# Designing an antibody Fv against a Rhizobium DUF6894 domain-containing protein

Target sequence: MAKYYFHIRMQEGFDPDYDGVDLRSDSGVAEAVSIARRMISELVANDEPIDGLAFEITDDTGALVAELPFQLCASLQ

Starting Fv (heavy chain H: and light chain L:, each numbered sequentially): VH: EVQLVESGGGLVQPGGSLRLSCAASGFTFSKFYMVWVRQAPGKGLEWVAFINPSGSTTYYADTMKGRFTISRDNSKNTLYLQMNSLRAEDTAVYYCTRDVFPTISGHVWGQGTLVTVSS VL: DIQMTQSPSSLSASVGDRVTITCSASSSLKYLYWYQQKPGKSPKPWIYRTSSLESGVPSRFSGSGSGTDFTLTISSLQPEDFATYYCQHDQYLPYTFGQGTKVEIK

Here is the predicted structure of the unmutated complex.
């Protein structure tokens, strides 16, 4: 298991994820991206604002492993 | 083995400009958040600016907003702070830090570079 | 911005004393961070997530607290512990520091 953090970049701020999510070490980045895409889909389904937002997903060393702009990911789903 | 080395400090007159550099080594620079922190002589630590790994998002403390610009060149593993319209109260040691995003241990600090703003 | 207030601003203590430093925040925080700084040196990360010691930090150091009130405690002060200690939060940008607490030998 490895912990991944789902931070949200905003146009004038940054919303850190303090808790993270434990995922499988051998597939954790792919799982994290899948989770993030599902969260974005739920925001779109609920007509929540997504402009200017992105997930910045880090591993437990603080390294960025994925960046998912909400609007881009919503248009590809 | 992780190192951050600041440079570009010096003596500058009020109203002047100065560009600080921070050379990074020993880690994949382009994957990490970076921060500038300063400390006036005999005073406490003051957070200055933040930049995300791609450089697409920056944030500044209110007192520096509009005068300072944080930037990075990931191809050169270098963090920058452009300081314009300098004032005497900007006199400080400026530290470059690798922000191991705030919920995790292991922030790395450089040795600092001194900026003196004086006539 | 979240205001961070340390108390005391300075203290004098003898080797072997128990020392307690407090940090109060203007808003509730999930975690607090402590740094040690010696003259002429850059700050060193000391305690992360309120109570976790950074690598190499002696077990005589401890951190505690929740909400707006946090403490750093040295159970038996040693000569190498004379330094300035800063608290910092990571809740909302900017991640402000406390003004520092200088620990001096009596």
């Amino acid at each position: 298991m490895a912990k991944y953090y789902f931070h949200i970049r905003m146009q004038e701020g940054f919303d850190p994820d303090y808790d993270g999510v434990d995922l499988r070490s051998d597939s954790g980045v792919a799982e994290a991206v899948s989770i993030a895409r599902r969260m974005i889909s739920e925001l779109v389904a609920n007509d929540e604002p997504i402009d200017g937002l992105a997930f910045e997903i880090t591993d437990d060393t603080g390294a960025l492993v994925a960046e998912l702009p909400f609007q881009l990911c919503a248009s590809l789903q | 083995e992780v190192q951050l080395v600041e440079s570009g400090g010096g003596l500058v007159q009020p109203g002047g400009s100065l560009r600080l550099s921070c050379a990074a080594s020993g880690f994949t620079f382009s994957k990490f958040y970076m921060v500038w922190v300063r400390q006036a002589p005999g005073k406490g630590l003051e957070w200055v600016a933040f930049i995300n790994p791609s450089g697409s998002t920056t944030y500044y403390a209110d007192t520096m907003k509009g005068r300072f610009t944080i930037s990075r060149d990931n191809s050169k593993n270098t963090l920058y702070l452009q300081m314009n319209s300098l004032r005497a109260e900007d006199t400080a040691v400026y530290y470059c830090t690798r922000d191991v995003f705030p919920t995790i241990s292991g922030h790395v600090w450089g040795q600092g570079t001194l900026v003196t703003v004086s006539s | 911005d979240i205001q961070m207030t340390q108390s005391p601003s300075s203290l004098s203590a003898s080797v072997g004393d128990r020392v307690t430093i407090t940090c109060s925040a203007s808003s509730s925080l999930k975690y607090l961070y402590w740094y040690q700084q010696k003259p002429g040196k850059s700050p060193k990360p000391w305690i992360y997530r309120t109570s976790s010691l950074e690598s190499g930090v002696p077990s005589r150091f401890s951190g505690s607290g929740s909400g707006t009130d946090f403490t750093l405690t040295i159970s038996s002060l040693q000569p190498e512990d004379f330094a300035t200690y800063y608290c910092q939060h990571d809740q909302y940008l900017p991640y402000t520091f406390g003004q520092g607490t200088k620990v001096e030998i009596k």

All structures and outcomes here are a model's predictions, plausible but untested by experiment.

## Variant 1: H:F101Y

H:F101, in CDR-H3, packs against target F14 and P16. Does H:F101Y sacrifice binding strength?

Prediction: No, modelled strength is about preserved. The tyrosine leaves those residues and only grazes target H7, T58 and G62, while L:D90 gains packing against target Y18. These changes may offset each other. The starting design remains the parent sequence.

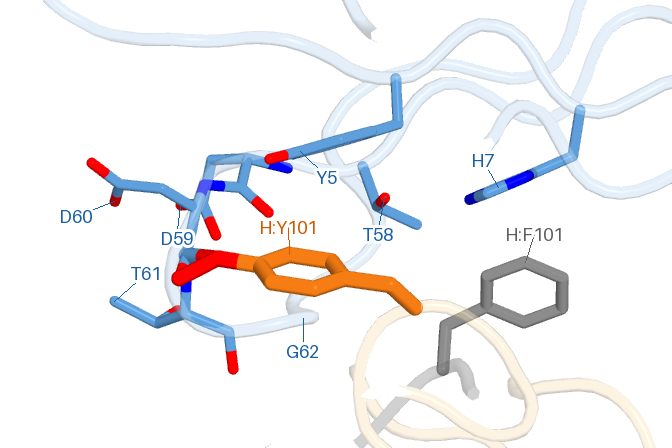
H:F101Y near target H7, T58 and G62, with the old side chain in gray, the new one in orange and the target in blue. Each close-up shows one of several predicted models, with close polar atoms joined by dashes; a bond that most other predictions lack is treated as absent in the text.

## Variant 2: L:Y95L

L:Y95, in CDR-L3, just brushes target F14. How does L:Y95L change affinity for the target?

Prediction: It probably leaves affinity unchanged. Leucine makes no lasting contact, suggesting that the ring's light touch contributes little. The edit is not kept.

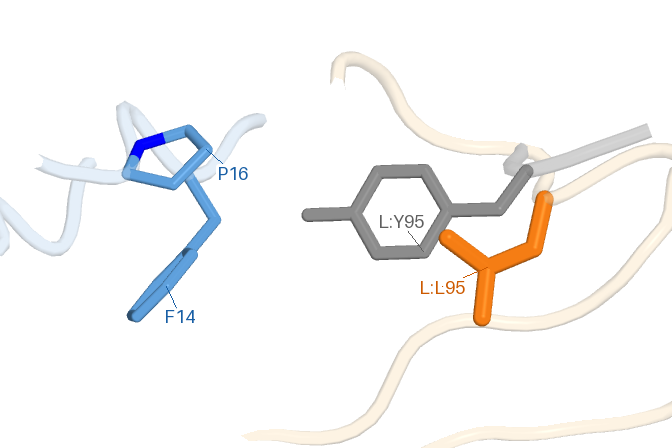
L:Y95L with target F14 and P16.

## Variant 3: H:Y33F

H:Y33, in CDR-H1, rests against target F14 and E56 and hydrogen-bonds to E56. Is binding gained or reduced with H:Y33F?

Prediction: Neither; computed binding is about the same. Phenylalanine loses the hydrogen bond but keeps the packing, so the ring seems to matter more than its hydroxyl. The parent sequence stands.

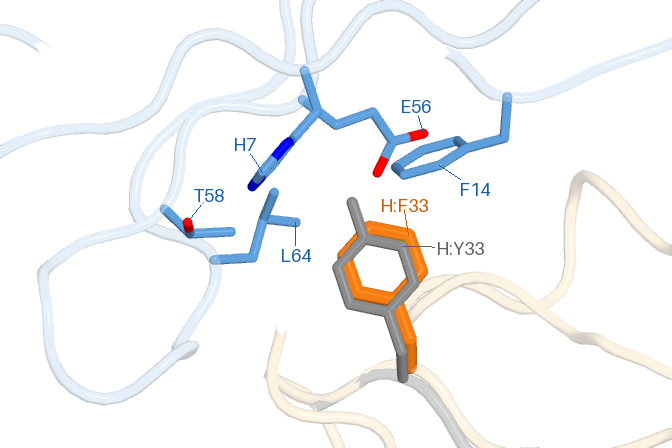
H:Y33F among target H7, F14 and E56.

## Variant 4: L:K30Y

L:K30, in CDR-L1, lies against target Y18 and forms a salt bridge with target D19. Plainly put, does L:K30Y help or harm binding?

Prediction: It harms modelled binding and is dropped. Tyrosine still meets Y18, but the salt bridge goes, as does the hydrogen bond from L:R49 to the Y18 backbone. Lysine probably suits this loop because it offers both a carbon chain for the ring and a positive charge for the aspartate.

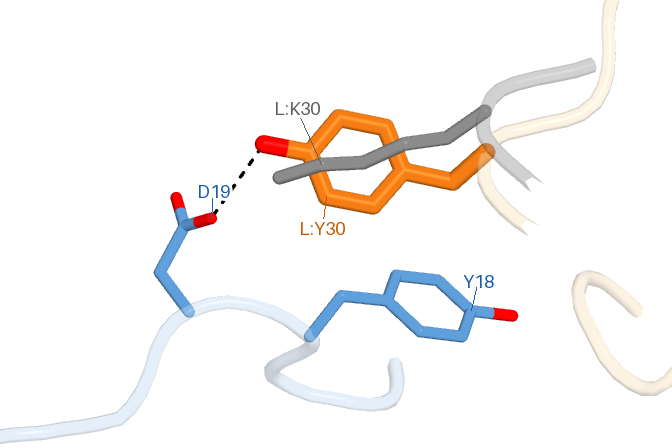
L:K30Y beside target Y18 and D19.

## Variant 5: H:Y33E

The ring of H:Y33 contacts target F14 and E56, and its hydroxyl bonds to E56. Does H:Y33E push affinity up or down?

Prediction: Expected affinity goes far down, and the edit is discarded. The model cannot place this variant reliably. Unlike phenylalanine, glutamate removes the ring and would bring a negative charge near E56, both likely costs.

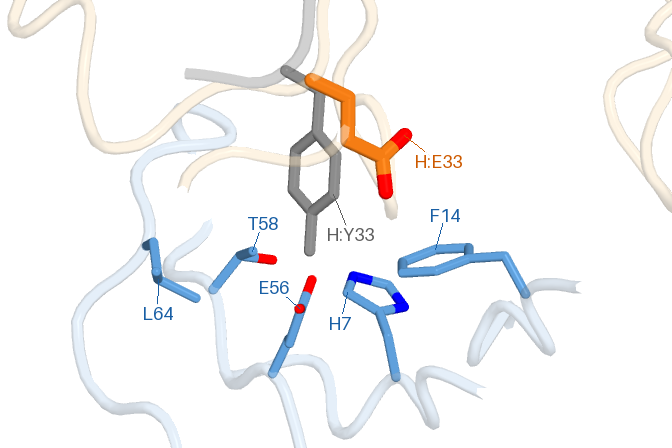
H:Y33E laid onto the parent's pose, near target F14 and E56.

## Variant 6: H:K31G

H:K31, in CDR-H1, touches target A63 and shares a backbone-to-backbone hydrogen bond with target L64. Would H:K31G make the binder worse or better?

Prediction: Worse in the model, so lysine stays. The backbone bond survives, but the A63 packing disappears. Glycine's flexibility may also loosen the loop.

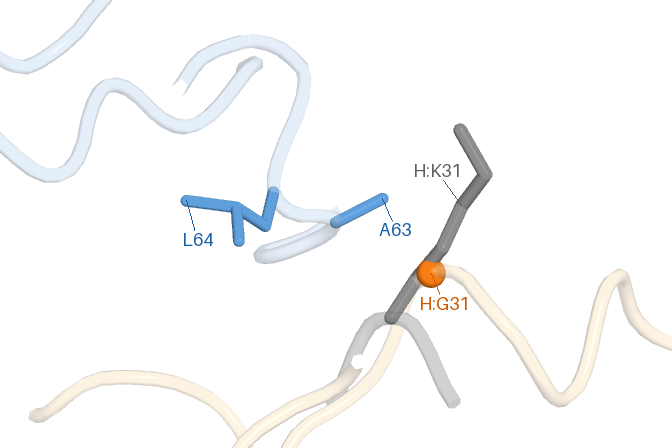
H:K31G next to target A63 and L64.

## Variant 7: H:K31L/P102I/I104Q

H:K31 meets target A63 and L64. In CDR-H3, H:P102 has no consistent contact and H:I104 leans on target D60. Does H:K31L/P102I/I104Q sacrifice binding strength?

Prediction: Yes, much of the predicted strength is lost, and the set is dropped. No dependable binding arrangement emerges, and the loss cannot be assigned to any one edit.

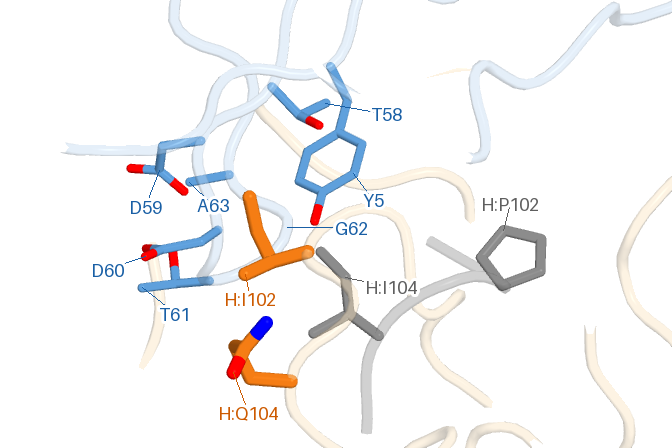
H:P102I/I104Q laid onto the parent's pose, near target Y5, D60 and T61.

## Variant 8: L:Y95R

L:Y95 makes only glancing contact with target F14. How does L:Y95R change affinity?

Prediction: It probably raises affinity, and this variant becomes the parent sequence. Arginine has no stable target contact. Elsewhere, L:D90 gains packing against target Y18, while H:I104 leaves target D60 and L:R49 loses its bond to the Y18 backbone. The contacts do not explain the gain. Since leucine made no difference, added positive charge near an acidic target is one possibility.

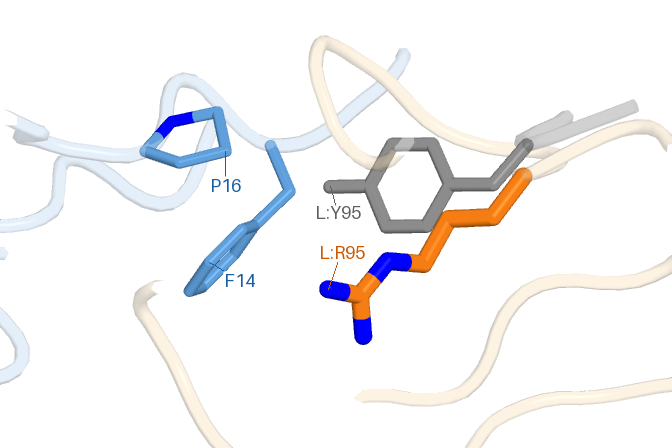
L:Y95R with target F14 and P16.

## Variant 9: H:P53N

H:P53, in CDR-H2, sits against target L64. Is binding gained or reduced with H:P53N?

Prediction: Computed binding is greatly reduced, leaving the complex's geometry uncertain. Proline probably both shapes the loop and gives the leucine a nonpolar partner, roles that polar asparagine fills poorly. Proline stays.

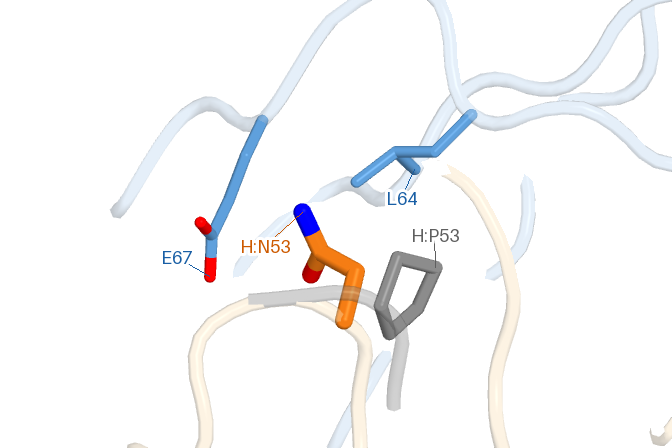
H:P53N near target L64 and E67.

## Variant 10: H:K31R/Y33K/F101Y

H:K31 contacts target A63 and L64, and H:Y33 touches target F14 and bonds to E56. H:F101 now packs against target H7, F14 and P16, with a backbone hydrogen bond to T58. Does H:K31R/Y33K/F101Y help or harm binding?

Prediction: It severely harms modelled binding and is discarded. No trustworthy pose is found. Losing the H:Y33 ring is a suspect, given variants 3 and 5, but these edits are not separated here.

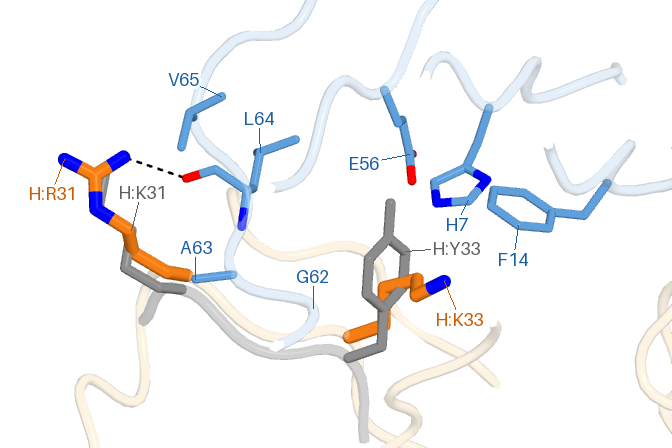
H:K31R/Y33K near target F14, E56, A63 and L64.

## Variant 11: H:P53S/S56A/F101W

In CDR-H2, H:P53 touches target L64 and H:S56 hydrogen-bonds to target E67. H:F101 contacts target H7, F14, P16 and T58. Does H:P53S/S56A/F101W push affinity up or down?

Prediction: Expected affinity falls sharply, so the parent sequence stands. The model settles on no reliable placement. Losing proline echoes variant 9, although the missing serine hydroxyl or the bulky tryptophan could also be responsible.

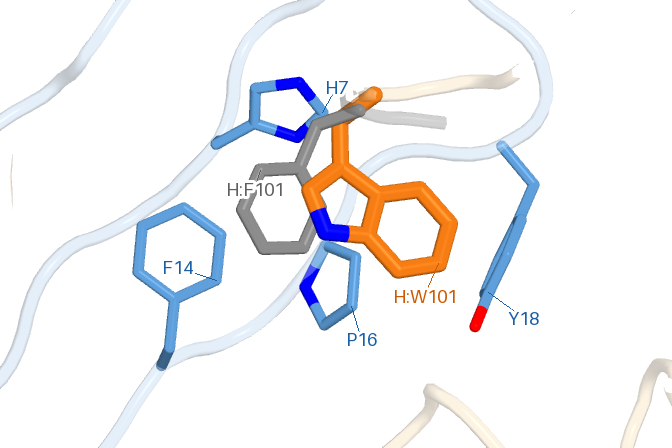
H:F101W among target H7, F14, P16 and Y18.

## Variant 12: L:L93T

L:L93, in CDR-L3, now rests on target F14. Would L:L93T make the binder worse or better?

Prediction: Better in the model, and the edit joins L:Y95R in the parent sequence. Threonine only skims target E12, G13 and F14. However, H:Y59 gains hydrogen bonds to the backbone of target M10 and G13, and L:R49 regains its bond to the target Y18 backbone. L:D90 and L:Q91 lose their backbone bonds to Y18. The smaller side chain may let the target's M10–G13 turn settle against CDR-H2.

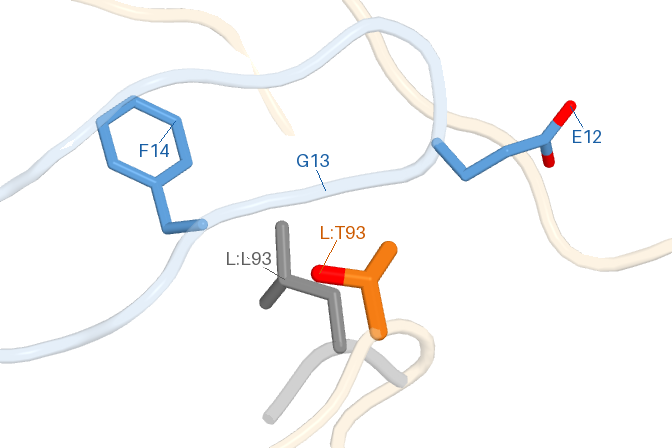
L:L93T beside target E12, G13 and F14.

## Variant 13: H:I104T

H:I104 now packs against target T61. Does H:I104T sacrifice binding strength?

Prediction: No, computed strength is roughly preserved. Threonine touches target D60 and T61 only lightly, while H:T103 picks up packing against D60, perhaps compensating. The edit is not carried forward.

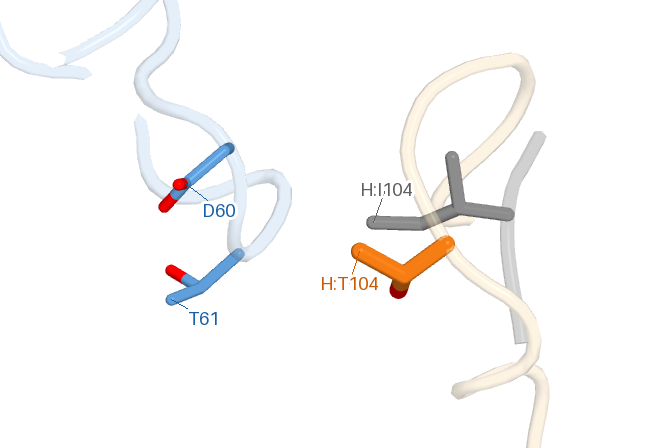
H:I104T beside target D60 and T61.

## Variant 14: H:F101E

H:F101 lies against target H7, F14 and P16, and its backbone bonds to target T58. How does H:F101E change affinity?

Prediction: It probably lowers affinity greatly, and is dropped. Glutamate retains only faint contact with H7, F14 and P16. Tyrosine was tolerated earlier even without that packing, so the likelier problem is a negative charge on this largely nonpolar patch.

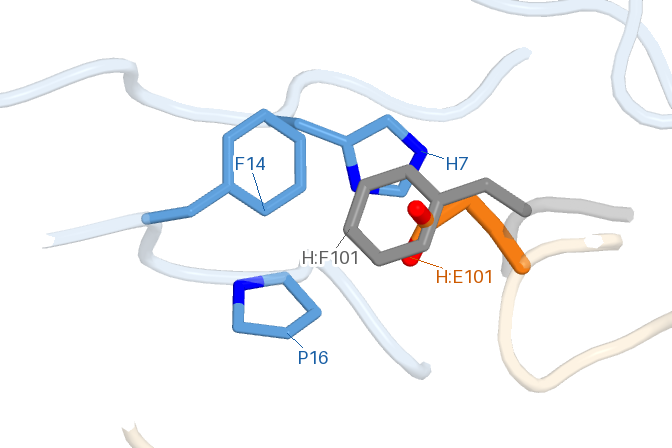
H:F101E among target H7, F14 and P16.

## Variant 15: H:V100A/F101V/P102I

In CDR-H3, H:V100 grazes target T61 and G62, H:F101 contacts target H7, F14, P16 and T58, and H:P102 now packs against target Y5 and H7. Is binding gained or reduced with H:V100A/F101V/P102I?

Prediction: Modelled binding is gained, and all three edits are kept. H:A100 fits against G62, H:V101 holds H7 and F14, and H:I102 reaches Y18 as well as Y5 and H7. H:F32 gains packing against T61, while H:Y33 loses its packing against F14. Redistributing nonpolar bulk may help the loop fit, but no single edit can take the credit. H:P102I also appears in the much poorer variant 7, so its context seems to matter.

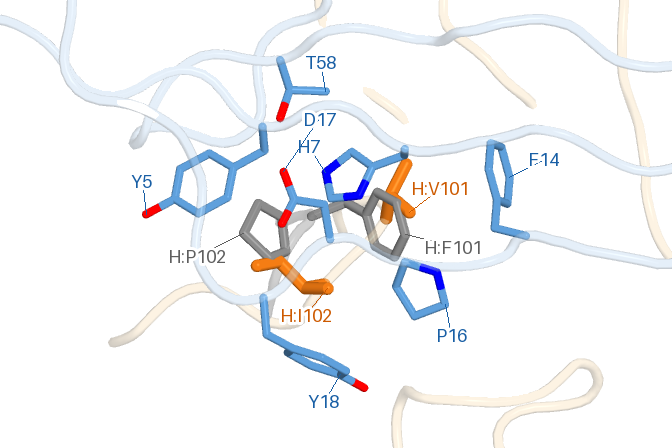
H:F101V/P102I with target Y5, H7, F14 and Y18.

## The resulting design

Variant 15 is the best overall, combining H:V100A/F101V/P102I with L:L93T/Y95R. It is predicted to bind far better than the starting design, with a confidently modelled interface.

Final sequence: VH: EVQLVESGGGLVQPGGSLRLSCAASGFTFSKFYMVWVRQAPGKGLEWVAFINPSGSTTYYADTMKGRFTISRDNSKNTLYLQMNSLRAEDTAVYYCTRDAVITISGHVWGQGTLVTVSS VL: DIQMTQSPSSLSASVGDRVTITCSASSSLKYLYWYQQKPGKSPKPWIYRTSSLESGVPSRFSGSGSGTDFTLTISSLQPEDFATYYCQHDQYTPRTFGQGTKVEIK

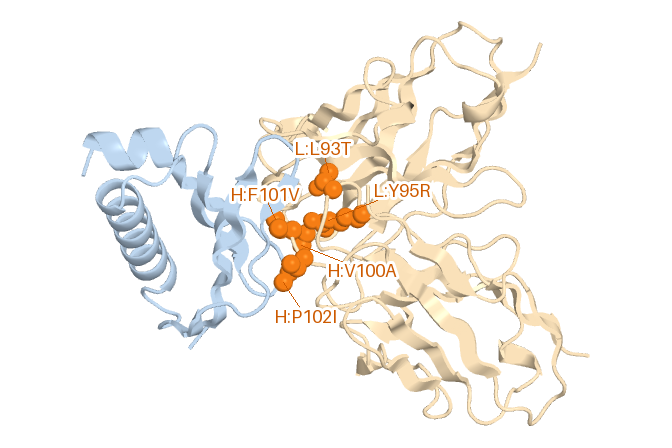
The final complex, with the target in pale blue, the binder in pale orange and side chains that differ from the start as orange spheres.

## What this target wants from a binder

The predictions favor nonpolar CDR-H3 side chains over target Y5, H7 and F14. H:V101 and H:I102 serve together with H:A100, so position H:101 need not be aromatic.

Along the target's E56–L64 stretch, they favor an aromatic ring at H:33, proline at H:53 against L64, and lysine over glycine at H:31, whose backbone bonds to L64. H:F32 and H:I104 cover target T61 and G62, though threonine is tolerated at H:104.

Polar contacts complete the modelled interface. H:N52 and H:Y33 bond to target E56, H:T57 to R9, and H:Y59 to the M10 and G13 backbone, while framework H:K65 pairs with E12. The light chain surrounds target Y18 with L:K30, L:Y31, L:R49 and L:D90, and L:K30 supplies a positive charge for D19. Threonine at L:93 and arginine at L:95 are also favored, apparently for indirect reasons.

The predictions argue against glutamate at H:33 or H:101, a polar replacement for H:P53, glycine at H:31, and giving up the L:K30 salt bridge.